Engineer: How does an antibody grip a mostly helical surface where small nonpolar patches lie among charges of both signs? Burying a charge is costly unless it finds a partner. The target is bacterial 4-oxalocrotonate tautomerase: MPVLNFHLVEGQHEAARIETLLLKASALFAEVLACPIDRVRVFATEHAPQRACIGGKMASQGAPVAPYFSFIVLEGRSQEDRQRLLSGFTDLVVDILGAPRANVRGGIVPVAPSDWSIGGTLASELRQAEIEARRLAATTKTLEK

The starting antibody Fv is: VH: QVQLQESGPGLVKPSETLSLTCTVSGFNITTSFLHWVRQAPGKGLEWLGVIFYNDNTHYNTPFTSRLTISVDTSKNQFSLKLSSVTAADTAVYYCARDHRTYLLHWGQGTLVTVSS VL: EIVLTQSPDFQSVTPKEKVTITCRASQSILKNLHWYQQKPDQSPKLLIKHASKLDSGIPSRFSGSGSGTDFTLTINSLEAEDAATYYCQQGYDILWTFGQGTKLEIK

Predicted complex (target, then binder):
Amino acid sequence: MPVLNFHLVEGQHEAARIETLLLKASALFAEVLACPIDRVRVFATEHAPQRACIGGKMASQGAPVAPYFSFIVLEGRSQEDRQRLLSGFTDLVVDILGAPRANVRGGIVPVAPSDWSIGGTLASELRQAEIEARRLAATTKTLEK
Amino acid sequence: QVQLQESGPGLVKPSETLSLTCTVSGFNITTSFLHWVRQAPGKGLEWLGVIFYNDNTHYNTPFTSRLTISVDTSKNQFSLKLSSVTAADTAVYYCARDHRTYLLHWGQGTLVTVSS
Amino acid sequence: EIVLTQSPDFQSVTPKEKVTITCRASQSILKNLHWYQQKPDQSPKLLIKHASKLDSGIPSRFSGSGSGTDFTLTINSLEAEDAATYYCQQGYDILWTFGQGTKLEIK
């Protein structure tokens, strides 16, 4: 189940631009993973300037704009898909929020299907055929490169 | 291959509803931002609105009371309805799919004439 | 609403000339400014994205520059096939807008 969080600082970004970011990121996530959009969760966490420190400087004291994002995908996704997501979310942050590209950081947290809950049931139990098909496709793409 | 194709009546009477359909292929309609753009004869491009997923819609301000954009995922179609049309609504209507913040894939366009 | 104003509205040009078209936004749109080419009876075609990045397959004689409110499309050494109408478009706001267009004709 794809879950994405953008860590932002209050007052640095307009609400309409944050909304646009969340919607575009949701679309990108679902497109790259070829999954239904209703599986996707995208959040923005706005930190108070007094609770964010960037490069040793407090945001309340003029630290650089430096959005950070992290997202969860189930294991079995190809390296190509993971790279498209990392690059694409970075592009969206730069294009929509105007953050300097060099200041944007992001990372993937891969999760085993046996460690992921959907309504209290393991993803490994609910979606075995789908997960296996993704593993086979990811392996095929890797061998072709 | 990404494709978009507009279809609908080429002639609409004043005060009636203009109704167009865009049939899409080569991408998942539920994960795309889908736009309508029009161009009156001899005039520039005018952005009408966008739909994302089920009913997340945004319309250009002059059209908020007359425009409806909807999607039918089972048919791979999204549609435009413009009510209470006048001669000023005579235009070529384009459907398009965005990428990031620009329109990469366009339909061929269809001319709709509003005339008695 | 973000208004995009292009200049000039029309320009008659000679092949091999350098052509410059401007687009000015009513507020900062960062680099969310894109350029399209439209030939008669055709759909618009993306030329330049994010102010300065050429789309795939676009000849290198096309270039774009700018950020914020002032943007430029340049055609170095115009070719006859470049006779068309050019539009800028902003994707910064959820409500998108196009410039009014610049028509280039060959002398």
């Amino acid at each position: 189940m794809p879950v994405l969080n953008f860590h932002l600082v209050e007052g640095q970004h307009e609400a309409a631009r944050i909304e646009t970011l969340l919607l575009k990121a949701s679309a990108l996530f679902a497109e790259v993973l070829a999954c239904p959009i209703d599986r996707v969760r995208v959040f923005a966490t706005e930190h108070a300037p007094q609770r964010a420190c960037i490069g040793g400087k407090m945001a309340s004291q003029g630290a650089p704009v430096a959005p950070y994002f992290s997202f969860i995908v189930l294991e079995g996704r190809s390296q190509e898909d993971r790279q498209r997501l990392l690059s694409g979310f970075t592009d969206l942050v730069v294009d929509i929020l105007g953050a300097p590209r060099a200041n944007v950081r992001g990372g993937i947290v891969p999760v085993a299907p046996s460690d992921w809950s959907i309504g209290g049931t393991l993803a490994s139990e609910l979606r075995q055929a789908e997960i296996e098909a993704r593993r086979l496709a990811a392996t095929t793409k890797t061998l072709e490169k | 291959q990404v494709q978009l194709q507009e279809s609908g009546p080429g002639l609409v009477k004043p005060s009636e509803t203009l109704s167009l359909t865009c049939t899409v292929s080569g991408f998942n309609i539920t994960t795309s931002f889908l736009h309508w753009v029009r161009q009156a004869p001899g005039k520039g491009l005018e952005w009408l609105g966008v739909i994302f997923y089920n009913d997340n819609t945004h319309y250009n301000t002059p059209f908020t009371s007359r425009l409806t954009i909807s999607v039918d995922t089972s048919k791979n179609q999204f549609s435009l309805k413009l009510s209470s049309v006048t001669a000023a609504d005579t235009a070529v209507y384009y459907c398009a799919r965005d990428h990031r913040t620009y329109l990469l894939h366009w339909g061929q366009g269809t001319l709709v004439t509003v005339s008695s | 609403e973000i208004v995009l104003t292009q200049s000039p509205d029309f320009q008659s040009v000679t092949p091999k000339e350098k052509v410059t078209i401007t687009c000015r936004a009513s507020q900062s749109i960062l680099k969310n400014l894109h350029w399209y080419q439209q030939k008669p009876d055709q759909s618009p075609k993306l030329l330049i994205k994010h102010a300065s990045k050429l789309d795939s397959g676009i000849p290198s004689r096309f270039s774009g520059s700018g950020s914020g409110t002032d943007f430029t499309l340049t055609i170095n050494s115009l070719e006859a096939e470049d006779a068309a109408t050019y539009y800028c478009q902003q994707g910064y706001d959820i409500l998108w807008t196009f410039g009014q267009g610049t028509k280039l004709e060959i002398k």

Analyst: Every structure and binding outcome here is computed, with nothing measured. Numbering is sequential along each chain. H: and L: mark the antibody's heavy and light chains, and residues without a prefix are the target's.

Engineer: Take each variant against the parent sequence, meaning the best so far. What about threonine in place of H:Asp98, in CDR-H3?

Analyst: It is predicted to impair binding severely. The aspartate forms a salt bridge with Lys24, which neutral threonine cannot do. The variant has no reliable modelled placement, so blaming the lost charge is an inference.

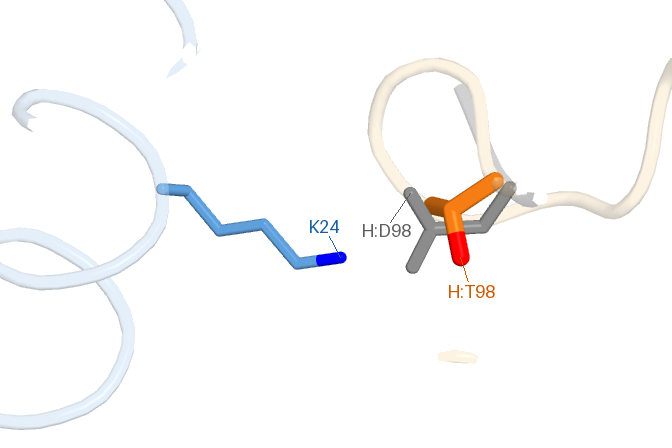
Threonine in place of H:Asp98 is overlaid on the parent's pose near Lys24, with the old side chain gray, the new one orange and target residues blue. Each close-up shows one of several predicted models, with close polar atoms joined by dashes; the description keeps to bonds found in a majority of the models.

Engineer: And arginine in place of L:Tyr92, in CDR-L3?

Analyst: Predicted binding is essentially unchanged, and the parent sequence stays. Tyrosine rests against Arg17 and hydrogen-bonds to it. Arginine keeps the packing but trades the bond for a meeting of like charges. New packing of L:Leu30 against Gly98 and L:Asn32 against Asp95 may compensate.

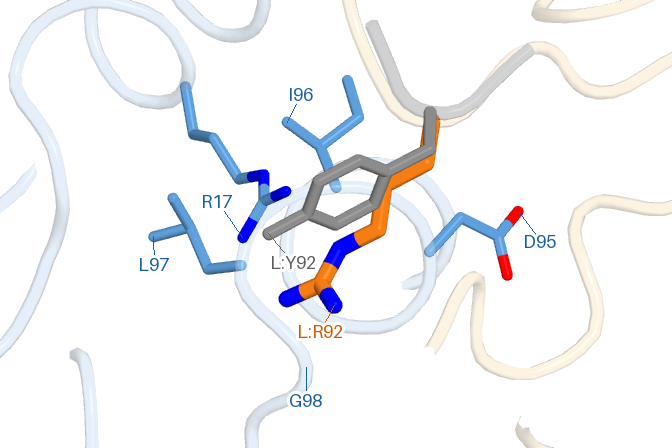
Arginine in place of L:Tyr92 is shown with Arg17 and the stretch from Asp95 to Gly98.

Engineer: What of glutamate in place of H:Asp98, with valine in place of L:Leu30 in CDR-L1?

Analyst: The pair is predicted to impair binding. Glutamate keeps the Lys24 salt bridge, and valine sits against Gly98, which leucine only grazes. However, H:Arg100 loses its backbone hydrogen bond to Lys24 and its packing against Asp91. The longer acid may displace the loop, though the two effects cannot be separated.

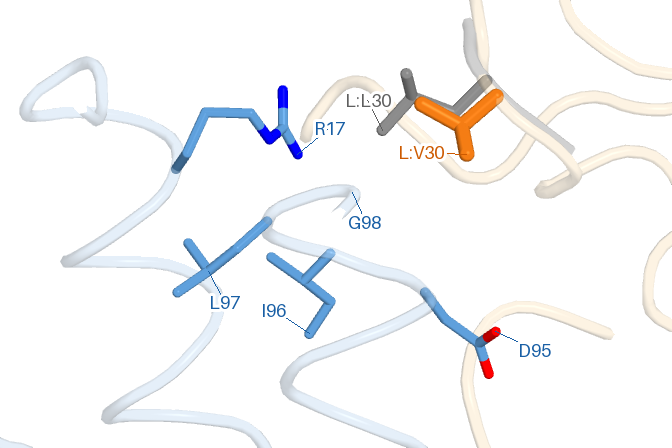
Valine in place of L:Leu30 appears with Arg17, Asp95, Leu97 and Gly98.

Engineer: How does tyrosine in place of L:Trp96, in CDR-L3, fare?

Analyst: This is predicted to improve binding, and it joins the parent sequence. Tryptophan hardly reaches Lys24, whereas tyrosine hydrogen-bonds to it, plausibly giving that charge another polar partner. H:Arg100 also gains contact with the target's Leu92.

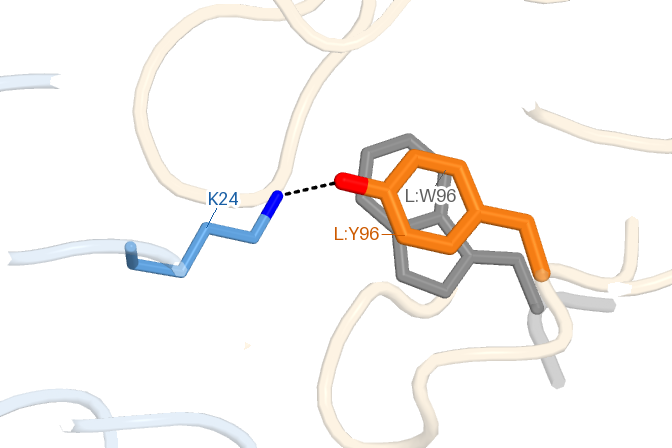
Tyrosine in place of L:Trp96 is shown beside Lys24.

Engineer: What about glycine in place of H:Asp98?

Analyst: Predicted binding is greatly impaired, and no dependable complex emerges. Glycine removes the carboxylate that pairs with Lys24 and may also loosen the loop.

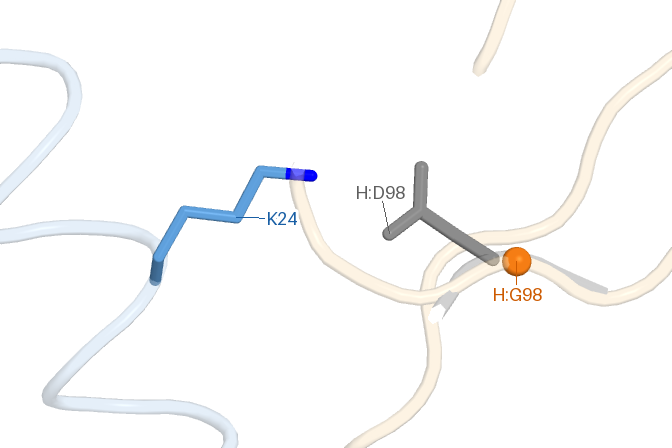
Glycine in place of H:Asp98 is overlaid on the parent's pose near Lys24.

Engineer: And lysine in place of L:Asn32, in CDR-L1?

Analyst: That is predicted to impair binding sharply. Asparagine hydrogen-bonds to the backbone of Asp95, while the variant cannot be placed with confidence. Lysine might seem suited to a nearby acid, but a backbone contact probably depends on a short, well-positioned amide.

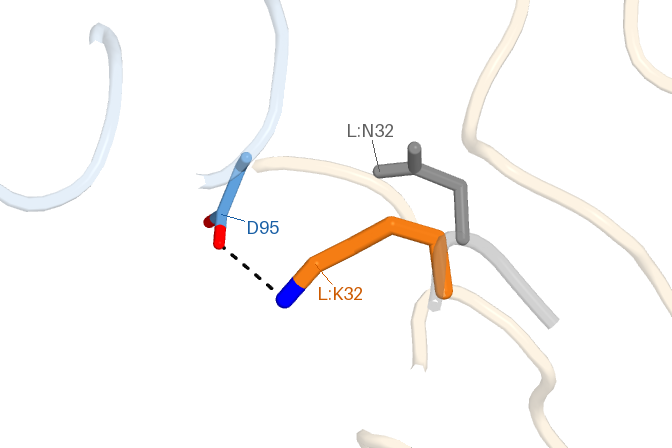
Lysine in place of L:Asn32 is drawn with Asp95.

Engineer: Suppose we have lysine in place of H:Asn54, in CDR-H2, and tryptophan in place of L:Tyr92?

Analyst: Together they are predicted to impair binding. Neither residue at H:54 holds a lasting target contact, and both aromatics at L:92 lie against Arg17 with a backbone hydrogen bond to it. The contacts do not explain the decline.

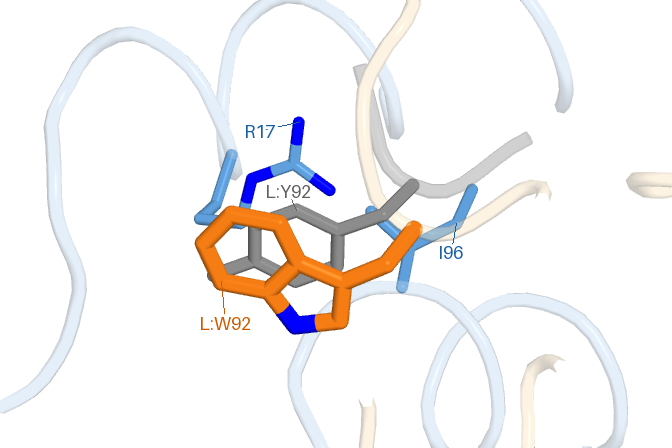
Tryptophan in place of L:Tyr92 appears with Arg17 and Ile96.

Engineer: What about tryptophan in place of L:Tyr92 with proline in place of L:Leu95, both in CDR-L3?

Analyst: This pair is predicted to improve binding, and both carry forward. Tryptophan keeps the Arg17 contacts and extends over Leu97 and Gly98. Proline, like the leucine before it, makes no stable target contact, but may shape the loop to suit the larger ring. Neither earns the credit alone.

Elsewhere, H:Asn56 meets Leu23, and H:Arg100 leaves the target's Leu92 while gaining packing and a salt bridge with Asp95. The bond from L:Tyr96 to Lys24 disappears.

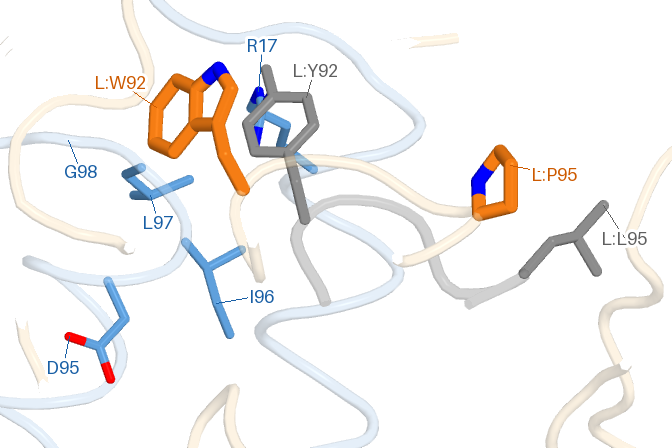
Tryptophan in place of L:Tyr92 and proline in place of L:Leu95 are shown with Arg17, Asp95, Leu97 and Gly98.

Engineer: And proline in place of H:Arg100, in CDR-H3?

Analyst: It is predicted to impair binding heavily. Arginine forms salt bridges with Asp91 and Asp95, despite lying near Arg101. Proline retains the backbone hydrogen bond to Lys24 and touches Lys24 and Leu92, which apparently cannot replace the charge pairing. H:Phe33 also loses Ala27, and H:Thr101 loses Asp95.

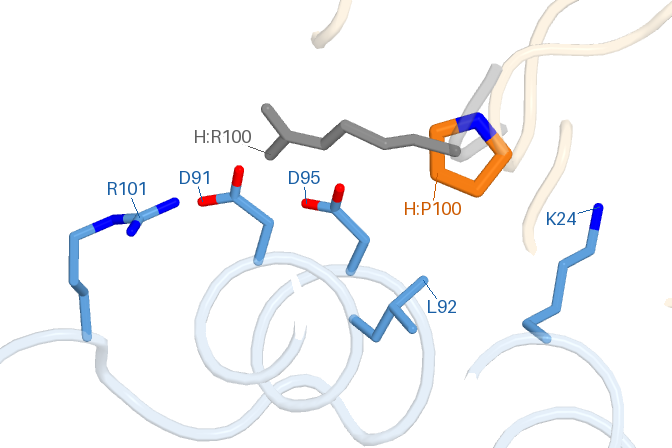
Proline in place of H:Arg100 is drawn with Lys24, Asp91, Leu92, Asp95 and Arg101.

Engineer: What does leucine in place of H:Tyr53, in CDR-H2, do?

Analyst: Binding is predicted to improve, so leucine enters the parent sequence. Both side chains lean on Ile37, leaving the gain unexplained by contacts alone. A smaller aliphatic group may simply fit that isoleucine better.

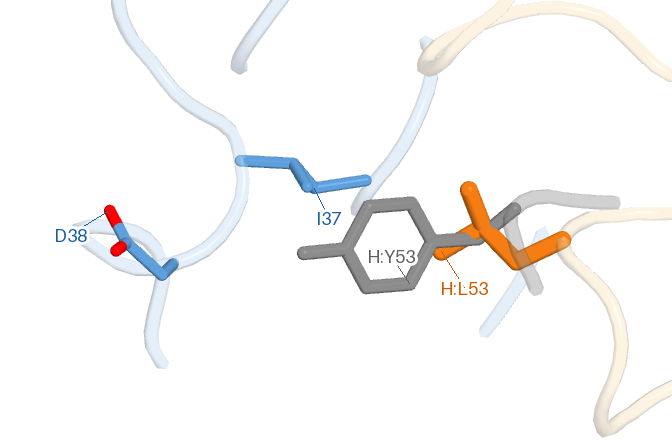
Leucine in place of H:Tyr53 appears with Ile37 and Asp38.

Engineer: How about glutamate in place of H:Asp98, plus tryptophan in place of L:Asp93 in CDR-L3?

Analyst: The combination is predicted to impair binding. Glutamate still pairs with Lys24, but tryptophan exchanges a salt bridge to Arg17 for packing against Glu14 and Arg17. L:Tyr96 regains its Lys24 bond, while H:Thr101 loses Asp95. The missing bridge, the longer acid or both could be responsible.

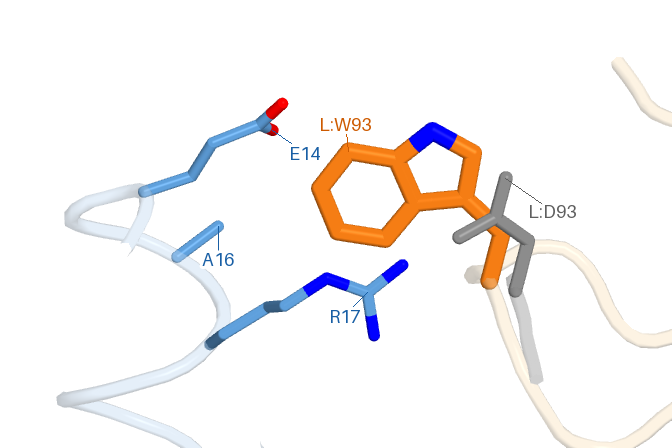
Tryptophan in place of L:Asp93 is shown with Glu14, Ala16 and Arg17.

Engineer: And leucine in place of H:Thr30, in CDR-H1, with valine in place of L:Asn32?

Analyst: They are predicted to impair binding severely. Leucine gives up threonine's faint touch on Ile37, and valine only brushes Asp95, lacking an amide to bond with its backbone. H:Leu53 and H:Arg100 gain nonpolar contacts, but H:Thr31 loses Ala27 and Glu31, and H:Phe52 loses Ala27. The lysine variant at L:32 suggests that losing asparagine contributes.

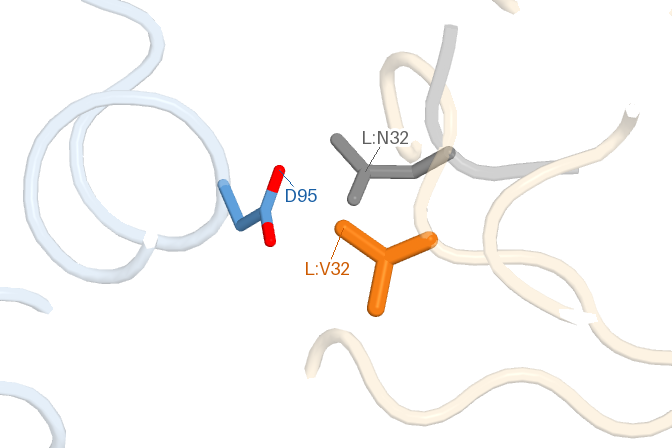
Valine in place of L:Asn32 is drawn with Asp95.

Engineer: What about isoleucine in place of H:Thr31, in CDR-H1?

Analyst: The prediction is impaired binding. Isoleucine keeps threonine's contacts with Ala27, Ala30 and Glu31 and adds Ile37. Yet H:Arg97 loses its salt bridge to Glu31, and L:Asn32 its bond to Asp95. The extra bulk may shift the antibody enough to break both.

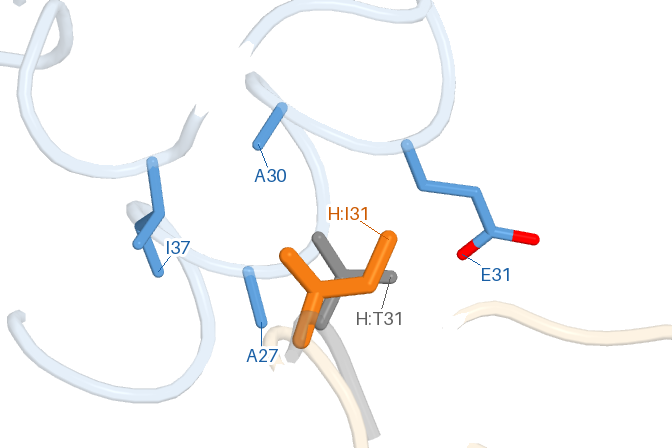
Isoleucine in place of H:Thr31 appears with Ala27, Ala30, Glu31 and Ile37.

Engineer: And valine in place of H:Arg97, in CDR-H3?

Analyst: That substitution is predicted to impair binding greatly. Arginine pairs with Glu31, whereas short, neutral valine makes no persistent target contact. H:Thr31 also loses Ala27, but the missing salt bridge is the likelier cause.

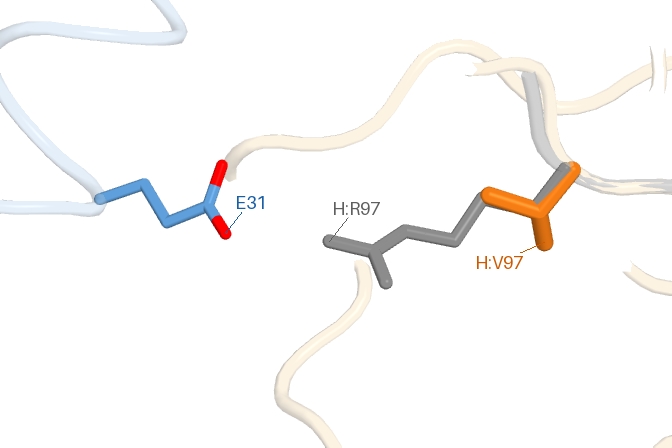
Valine in place of H:Arg97 is shown with Glu31.

Engineer: Which sequence ranks highest overall?

Analyst: The one carrying H:Leu53, L:Trp92, L:Pro95 and L:Tyr96, predicted to bind far better than the start, with a confidently modelled interface: VH: QVQLQESGPGLVKPSETLSLTCTVSGFNITTSFLHWVRQAPGKGLEWLGVIFLNDNTHYNTPFTSRLTISVDTSKNQFSLKLSSVTAADTAVYYCARDHRTYLLHWGQGTLVTVSS VL: EIVLTQSPDFQSVTPKEKVTITCRASQSILKNLHWYQQKPDQSPKLLIKHASKLDSGIPSRFSGSGSGTDFTLTINSLEAEDAATYYCQQGWDIPYTFGQGTKLEIK

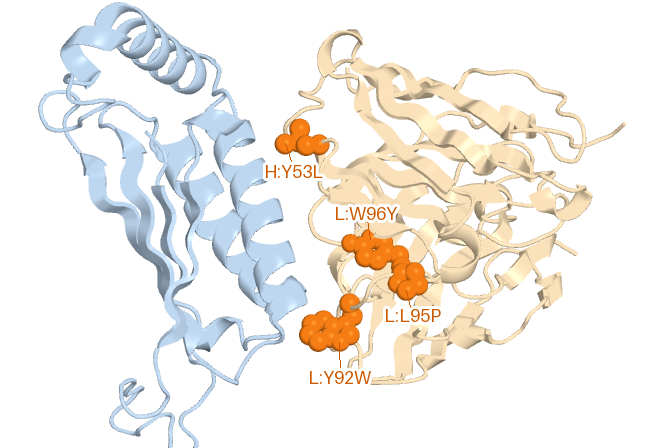
The whole final complex shows the target in pale blue and the antibody in pale orange, with side chains that differ from the start as orange spheres.

Engineer: So what does this target want from a binder?

Analyst: The predictions favor matched charges in CDR-H3: H:Arg97 for Glu31, H:Asp98 for Lys24, and H:Arg100 for Asp91 and Asp95. They also favor the small amide of L:Asn32 at the Asp95 backbone and, less certainly, L:Asp93 opposite Arg17.

Around these, H:Phe33 and H:Phe52 cover Leu23 and Ala27, aliphatic H:Leu53 meets Ile37, and compact H:Thr31 sits against the helix. Tryptophan at L:92 is favored when accompanied by L:Pro95. Tyrosine is preferred to tryptophan at L:96, although its hydrogen bond comes and goes.

The predictions argue against removing the paired charges, replacing L:Asn32 or enlarging H:Thr31, and possibly against lengthening H:Asp98. Extra packing is a poor modelled trade when it costs a salt bridge.